Biochemist: The target is the Vibrio hydrogenase formation protein HypC: MCLCIPSCVIEVRPDTQTALVETMGVVKEVSTHLIAEPVHVGEHLLIHVGFAISKIDQEEARKSLETYQKLMDEIDPEQAWIG

The starting nanobody, numbered sequentially, is: QVQLVESGGGLVQAGGSLRLSCAVSGRTFSRLRMGWFRQAPGKEREFVAGIIGSGGYTYVADSAKGRFTISRDNAKNSVYLQMDSLKPEDTALYYCAAIDRYDGYDIRDADDYDYWGQGTQVTVSS

Co-folded model of the target and the binder:
Amino acid sequence: MCLCIPSCVIEVRPDTQTALVETMGVVKEVSTHLIAEPVHVGEHLLIHVGFAISKIDQEEARKSLETYQKLMDEIDPEQAWIG
Amino acid sequence: QVQLVESGGGLVQAGGSLRLSCAVSGRTFSRLRMGWFRQAPGKEREFVAGIIGSGGYTYVADSAKGRFTISRDNAKNSVYLQMDSLKPEDTALYYCAAIDRYDGYDIRDADDYDYWGQGTQVTVSS
């Protein structure tokens, strides 16, 4: 169900029109060719098949990531679950 | 719930080396983004180095580039700052810090860090 988890921009690489993004400890490089606006560190992007396809509002990104973490905590309660 | 304890500070001659350690306790060490900051008397706290991800994407301030190296050991829940070619201007209280949140963040921005250690003093004599 959760196909598009928001990723935080941690580095912008304008020479190659790419960025490094991070989600819950996982870092990957993605293309920013499809994003017309400048991309900045700290913004959230939706990623599809190695491409950033849009920016996402920080509040929407936070809610999505919090929901994903709660689901993961229910599967593995030894992770950072607080009752 | 995350605790950070720095060690390894001390007095060293210019040109010398020190290795700072930061022991991290609490859950989810592998998800934490870690940074080192420093503050000299009368100056603002400044970013020194940061590390993101378990594989070690690292960032070093221009003032320390080529001299300082940040690393992490996920098995020991520890972060290290290797400081080489030390200069008197490196004298400061060095803090380990961590980001454990879901909001967007900039590893270089002290305001984005959720947890801070008490600091370890580094003094470089000429």

How does it sit?

Structural biologist: Its CDR2 lies against target strand residues I10, E11, L20 and V27, and its R33 forms a salt bridge with target E22. CDR3 reaches from the strands to the helix bearing R62 and L65. All structures and outcomes here are computed, not measured.

Biochemist: Trial 1 is R101Q/Y102I/D103A/Y105A, in CDR3. What did those residues touch?

Structural biologist: R101 had no lasting partner, Y102 lay against target M24 and the helix, D103 paired with R62, and Y105 contacted C8, I10 and E22. The variant ranks higher and becomes the working design. The binder repositions: Q101 hydrogen-bonds to target Q58, I102 keeps the helix contacts, and the backbones of A103 and G104 bond to H44. Smaller side chains may let the loop settle closer.

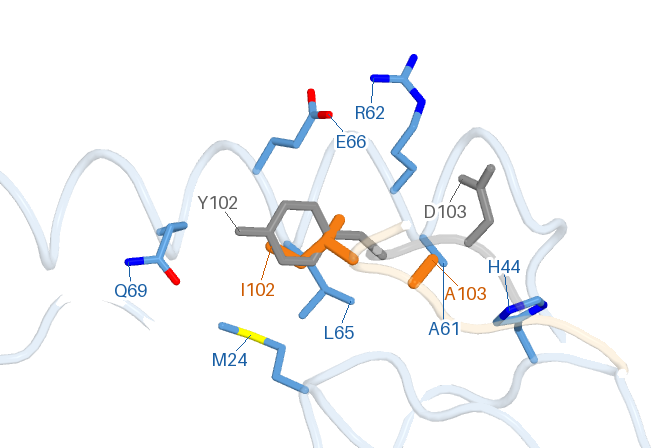
Y102I and D103A near target M24, H44, R62 and L65, with old side chains gray, new ones orange and target residues blue. The close-ups each come from a single predicted structure, whose polar contacts are dashed; the discussion ignores those that don't recur across predictions.

Biochemist: What about G53F/S54Y in CDR2?

Structural biologist: G53 grazed target G25, and S54 had no regular contact. The ranking is essentially unchanged, so neither is kept. F53 rests against target M24 and G25 to no evident benefit, while Y54 finds no partner.

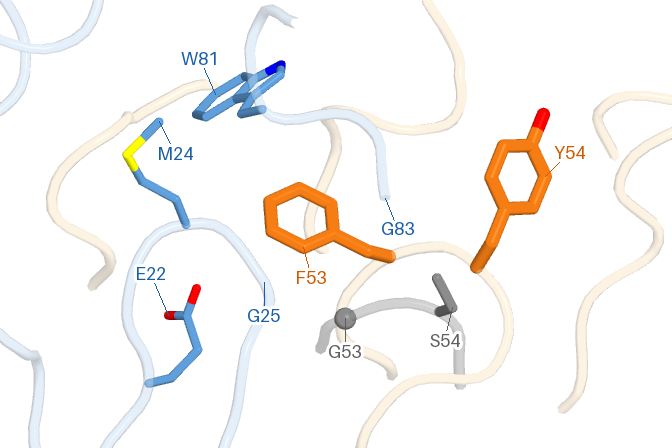
G53F and S54Y near target E22, M24 and G25.

Biochemist: And R108S in CDR3?

Structural biologist: R108 only brushed target V41. Serine is predicted to bind worse, and the binder cannot be placed reliably. So faint a contact hardly explains that.

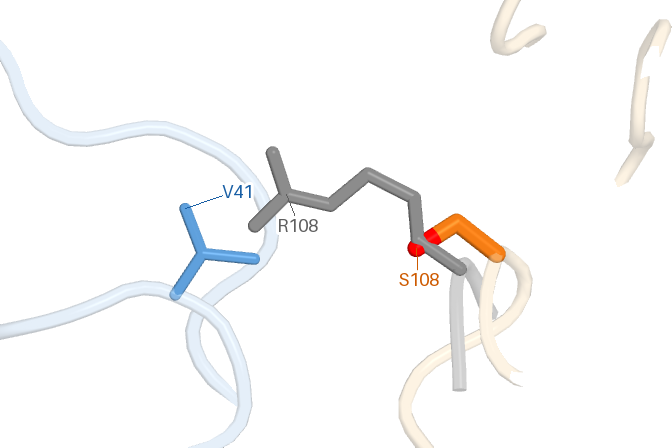
R108S beside target V41.

Biochemist: What does D106L do in the same loop?

Structural biologist: D106 rested against target V41. Leucine ranks lower. It reaches both V41 and G42, but binder A103 loses its bond to H44, suggesting that the branched, nonpolar side chain disturbs the loop.

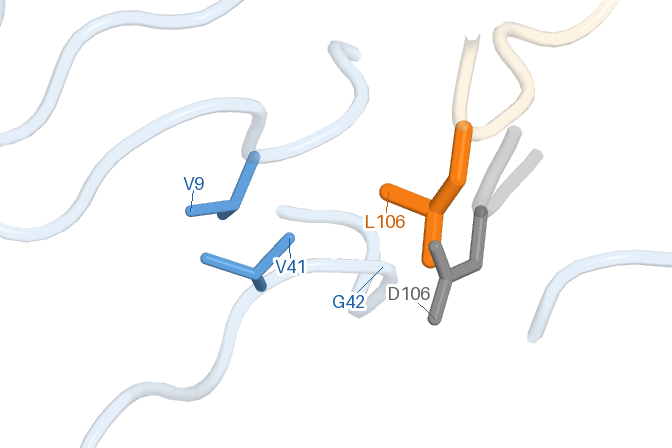
D106L near target V41 and G42.

Biochemist: And G104E, also in CDR3?

Structural biologist: The glycine backbone hydrogen-bonded to target H44 and Q58. Glutamate is computed to be highly unfavorable, leaving no dependable binding arrangement. This close approach probably has little room for a side chain.

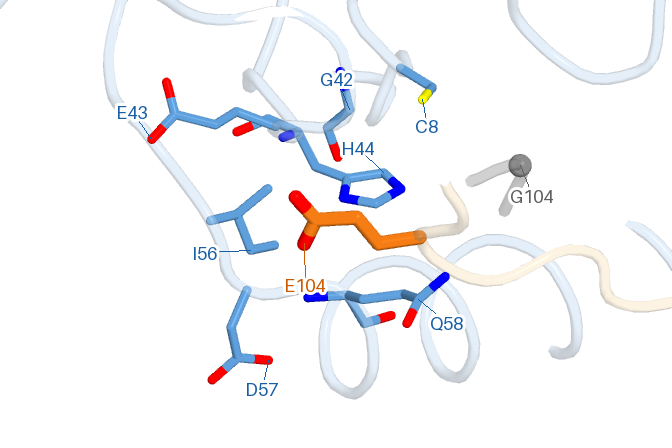
G104E laid onto the earlier design's pose, near target C8, H44 and Q58.

Biochemist: How about D112E, further along CDR3?

Structural biologist: D112 had no consistent target contact. Glutamate outperforms it by a wide margin in silico and joins the working design. E112 just reaches target Q58, and binder Y57 gains a hydrogen bond to E11, but these modest changes leave the size of the gain unexplained.

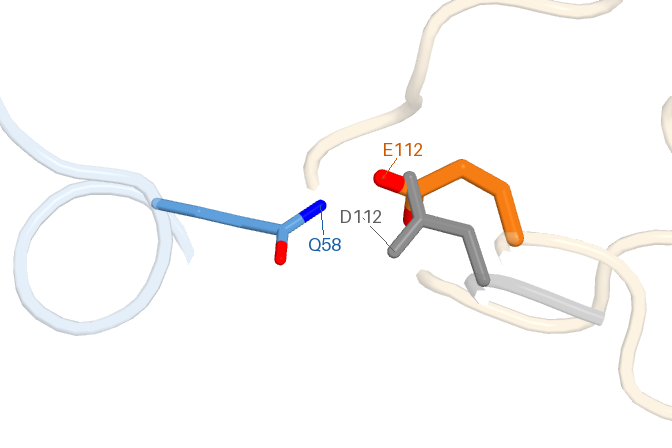
D112E near target Q58.

Biochemist: Trial 7 pairs R31S in CDR1 with A105Y in CDR3.

Structural biologist: R31 bonded to the backbone of target A80 and W81, while A105 skimmed C8, G42 and Q58. The pair ranks far lower. S31 loses its partners, and Y105 regains C8, I10 and E22, but the binder moves and its A103 releases H44. Either substitution could be responsible.

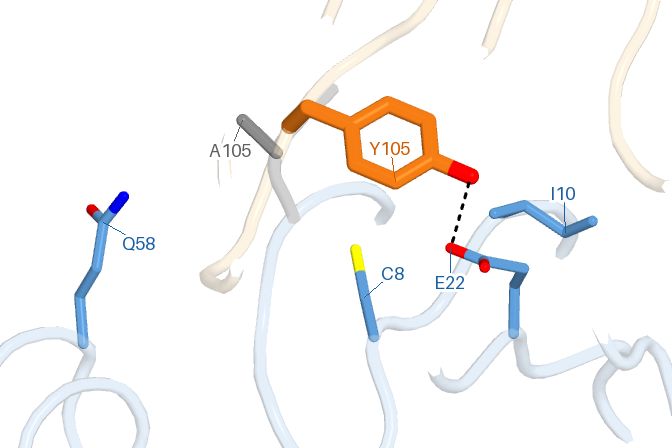
A105Y near target C8, I10 and E22.

Biochemist: What of G53S in CDR2 with I107L in CDR3?

Structural biologist: G53 lightly touched target G25, and I107 had no stable contact. This pair is predicted to bind better and is carried forward. S53 grazes target E22, M24 and G25, and neighboring S54 now bonds to the G25 backbone. L107 stays off the target. Serine may position CDR2, though the two effects cannot be separated.

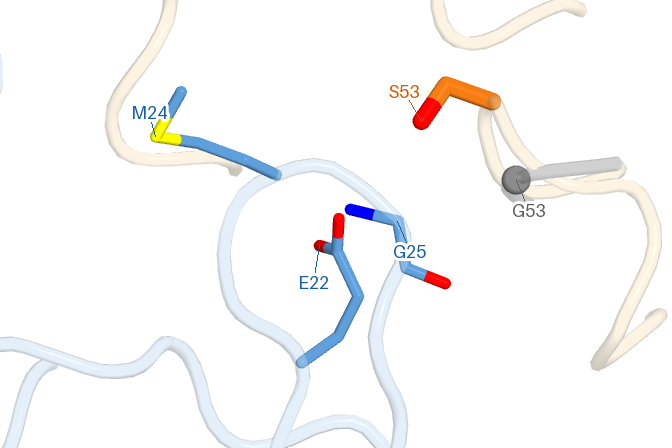
G53S near target E22, M24 and G25.

Biochemist: And A105Y alone?

Structural biologist: The alanine made only glancing contact with target C8, G42 and Q58. Tyrosine underperforms badly in silico. It hydrogen-bonds to E22 and covers C8 and I10, yet binder Y59 loses I10 and Q101 loses Q58. The ring apparently gains contacts at its neighbors' expense.

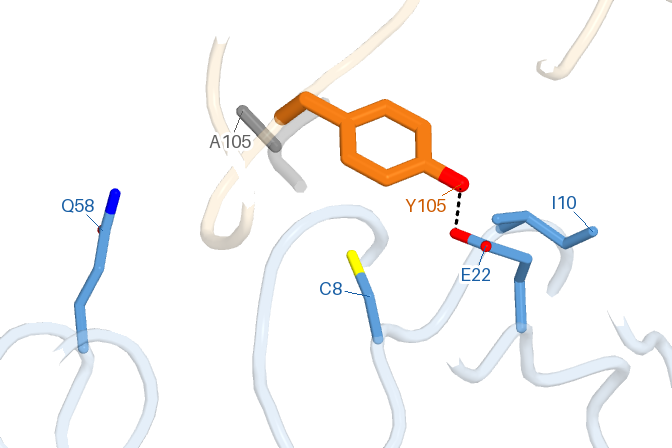
A105Y alone, near target C8, I10, E22 and Q58.

Biochemist: Trial 10 combines Y57A in CDR2 with G104Y.

Structural biologist: Y57 lay across target I10, E11 and L20, hydrogen-bonding to E11, while G104 held H44 and Q58. Predicted binding is much worse. A57 scarcely reaches I10 and V27. Y104 keeps H44 and adds C8 and E22, but binder Q101 leaves the helix. Lost CDR2 coverage and a crowded CDR3 may both contribute.

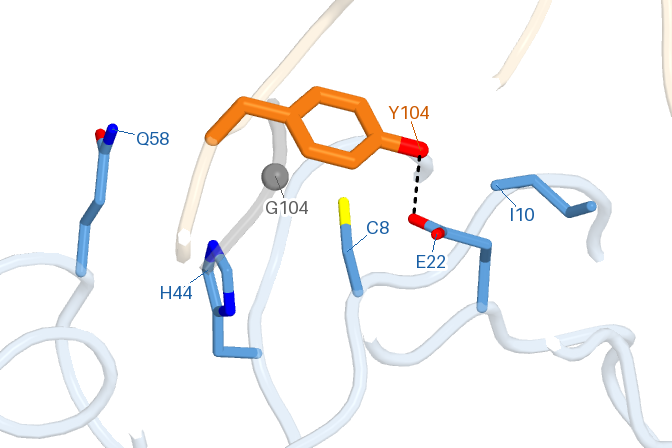
G104Y near target C8, E22, H44 and Q58.

Biochemist: What happens with R108G?

Structural biologist: In this working design, R108 rests against target V41. Glycine ranks lower. That contact disappears, and binder Y59 loses I10, so arginine's long side chain may brace this edge of the interface.

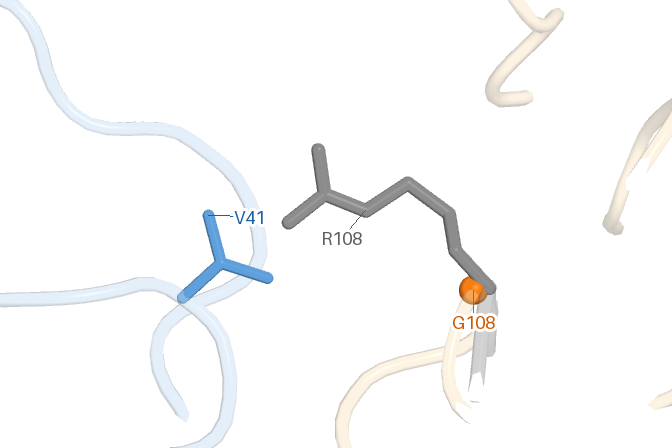
R108G beside target V41.

Biochemist: And I102Y/A105Y, restoring both CDR3 tyrosines?

Structural biologist: I102 nestled against target M24, R62 and L65, and A105 brushed C8, G42 and Q58. The combination is computed to be strongly unfavorable. The binder reorients, with Y102 moving to target E66 and Q69 and Y105 returning to E22. A105Y was already costly alone, so the share of I102Y is unclear.

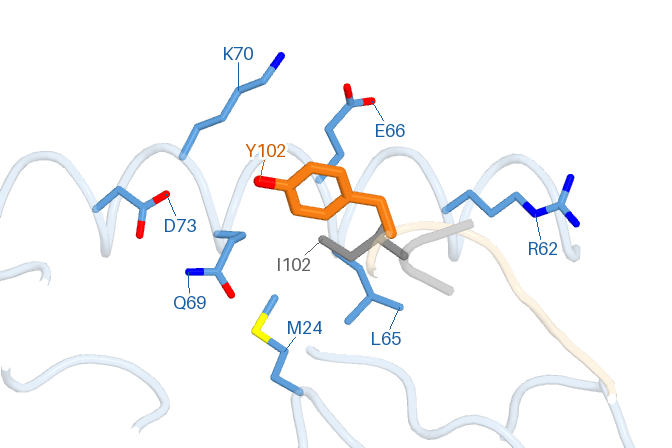
I102Y near target M24, R62, L65, E66 and Q69.

Biochemist: How does S53A/Y57V fare in CDR2?

Structural biologist: S53 skimmed target E22, M24 and G25, and Y57 spanned I10, E11 and L20. It ranks much lower. A53 loses contact, V57 retains only I10, and CDR3 loosens as well. Valine probably lacks the tyrosine's reach, though losing the serine hydroxyl may matter too.

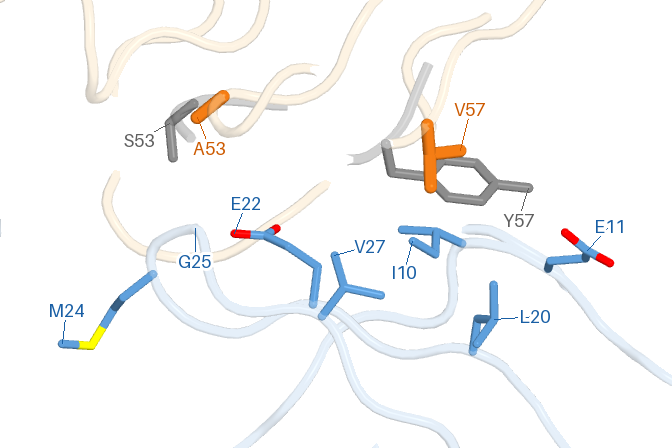
Y57V and S53A near target I10, E11, L20 and G25.

Biochemist: Trial 14 is Y57W/Y59W/G104N/D106Y, across CDR2 and CDR3.

Structural biologist: Y57 covered target I10, E11 and L20, and Y59 touched I10 and V41, bonding to the I10 backbone. G104 held H44 and Q58, and D106 met V41. The variant is predicted to bind far worse, with no trustworthy placement. Every residue grows, so crowding is plausible.

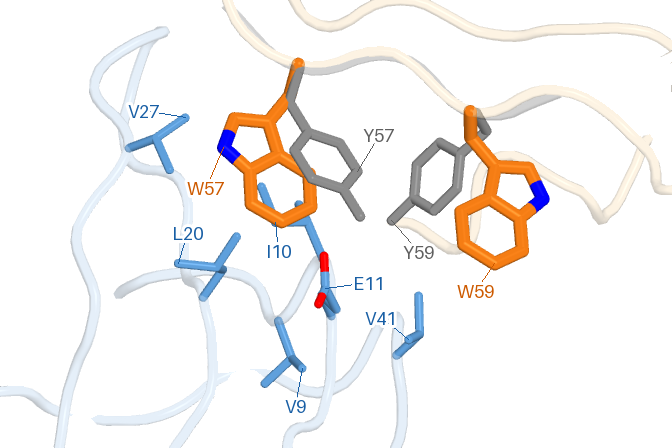
Y57W and Y59W laid onto the earlier design's pose, near target I10, E11 and V41.

Biochemist: What about Y57S/R108A?

Structural biologist: Y57 lay over target I10, E11 and L20, and R108 against V41. The pair underperforms heavily in silico. S57 only grazes I10 and V27, A108 has no partner, and A103 lets go of H44. Shortening both side chains likely removes support from both loops.

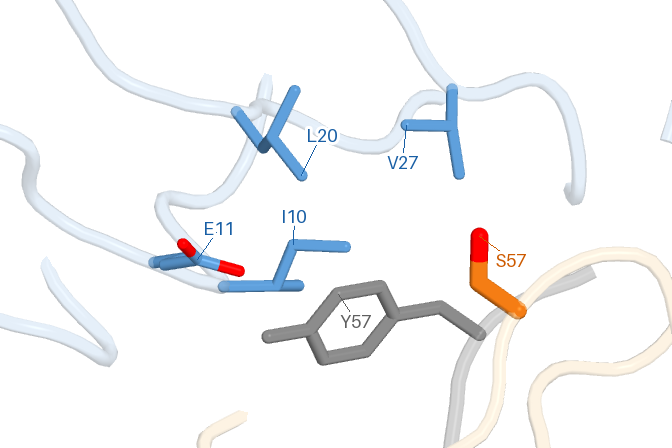
Y57S near target I10, E11, L20 and V27.

Biochemist: And S53G/D106S?

Structural biologist: S53 sat lightly by target E22, M24 and G25, and D106 against V41. This ranks lower. S106 keeps V41 and G53 makes a backbone bond to target G83, but binder Y59 loses I10. The new bond to the target's tail may be a poor trade for that strand contact.

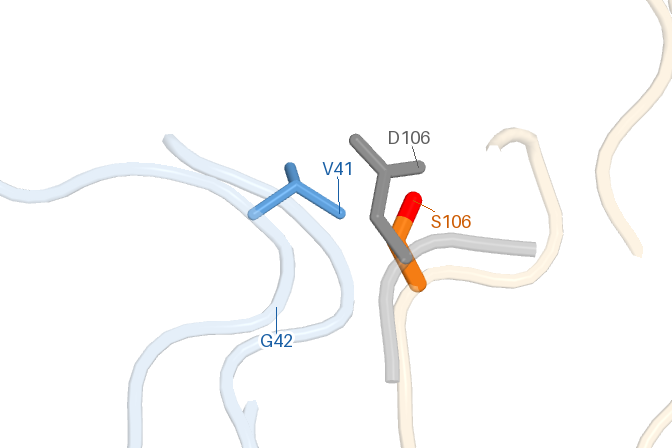
D106S near target V41 and G42.

Biochemist: Suppose S53G comes with G104H?

Structural biologist: S53 brushed the target around G25, and G104 bonded to H44 and Q58. The result is computed to be very unfavorable. G53 again finds target G83. Binder H104 keeps H44 and reaches C8 and E22, but A103 loses H44 and Q101 leaves the helix. This again suggests that bulk at 104 displaces the loop, though S53G may contribute.

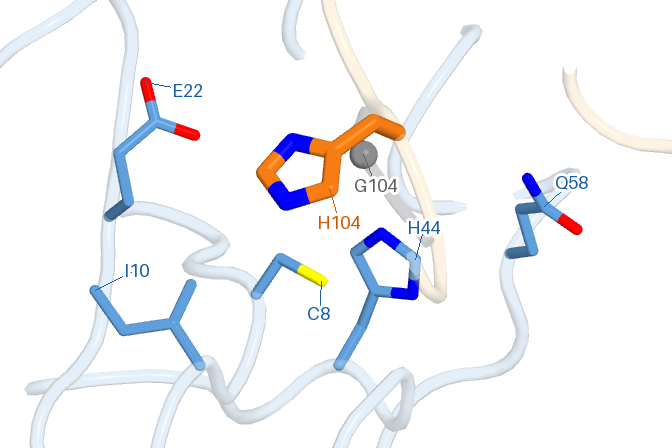
G104H near target C8, E22, H44 and Q58.

Biochemist: What does Y59F do in CDR2?

Structural biologist: Y59 touched target I10 and V41 and hydrogen-bonded to the I10 backbone. Phenylalanine ranks about level and is not adopted. It keeps both nonpolar contacts without the bond, so the hydroxyl seems dispensable.

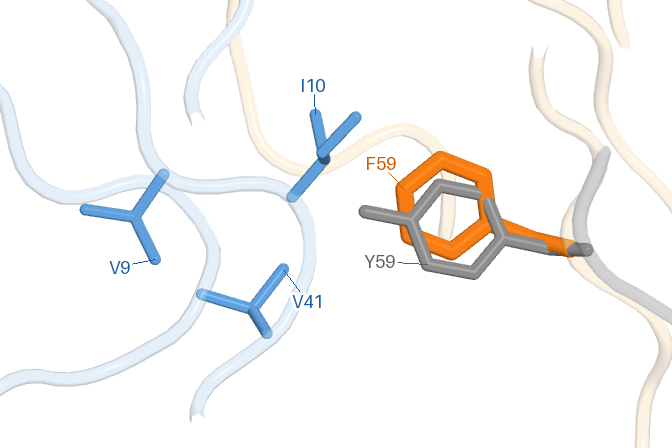
Y59F near target I10 and V41.

Biochemist: And I52H/Y59W in CDR2 together with A103L/D106L in CDR3?

Structural biologist: I52 leaned on target E22, Y59 on I10 and V41, and D106 on V41. A103 fitted against A61 and R62 while bonding to H44. The variant ranks far lower, and its position on the target is uncertain. Added bulk may be the cause, but only D106L has been assessed alone.

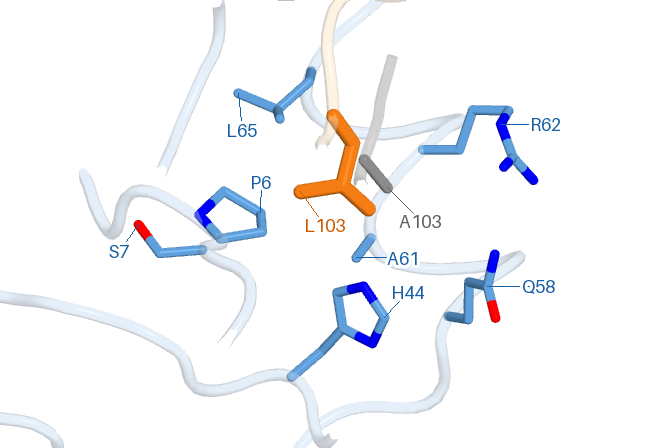
A103L near target H44, A61, R62 and L65.

Biochemist: Which design comes out best overall?

Structural biologist: The working design from trial 8, carrying G53S/R101Q/Y102I/D103A/Y105A/I107L/D112E. It ranks far higher than the start and has a confidently predicted interface: QVQLVESGGGLVQAGGSLRLSCAVSGRTFSRLRMGWFRQAPGKEREFVAGIISSGGYTYVADSAKGRFTISRDNAKNSVYLQMDSLKPEDTALYYCAAIDQIAGADLRDADEYDYWGQGTQVTVSS

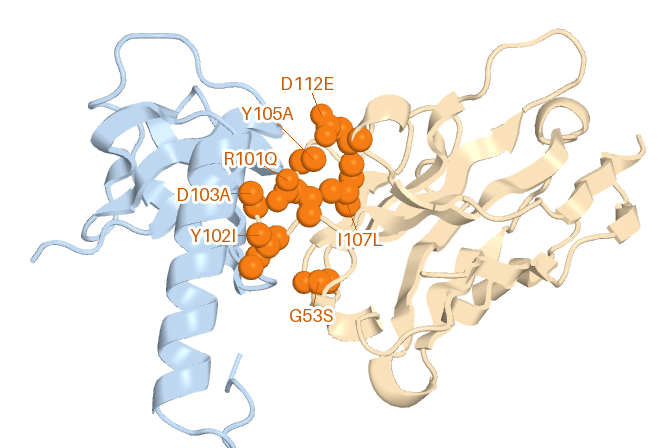
The final complex, with the target pale blue, the binder pale orange and side chains that differ from the start as orange spheres.

Biochemist: So what does this target want from a binder?

Structural biologist: The predictions favor a compact CDR3 tip whose backbone can reach target H44 and Q58, with glycine at 104 and alanine at 105. Q101, I102 and A103 meet the helix around R62, although their individual contributions are unresolved. Aspartate at 106 and arginine at 108 are preferred beside target V41, and glutamate beats aspartate at 112.

On the strands, the favored design keeps binder R33 and I52 against target E22, Y57 across I10, E11 and L20, and tyrosine or phenylalanine at 59. Serines at 53 and 54 lie beside target G25.

The predictions argue against enlarging 104 or 105, shortening 108 and, less certainly, shrinking 57, which never changes alone. An added contact is a poor bargain here when it appears to pull the neighboring residues off the target.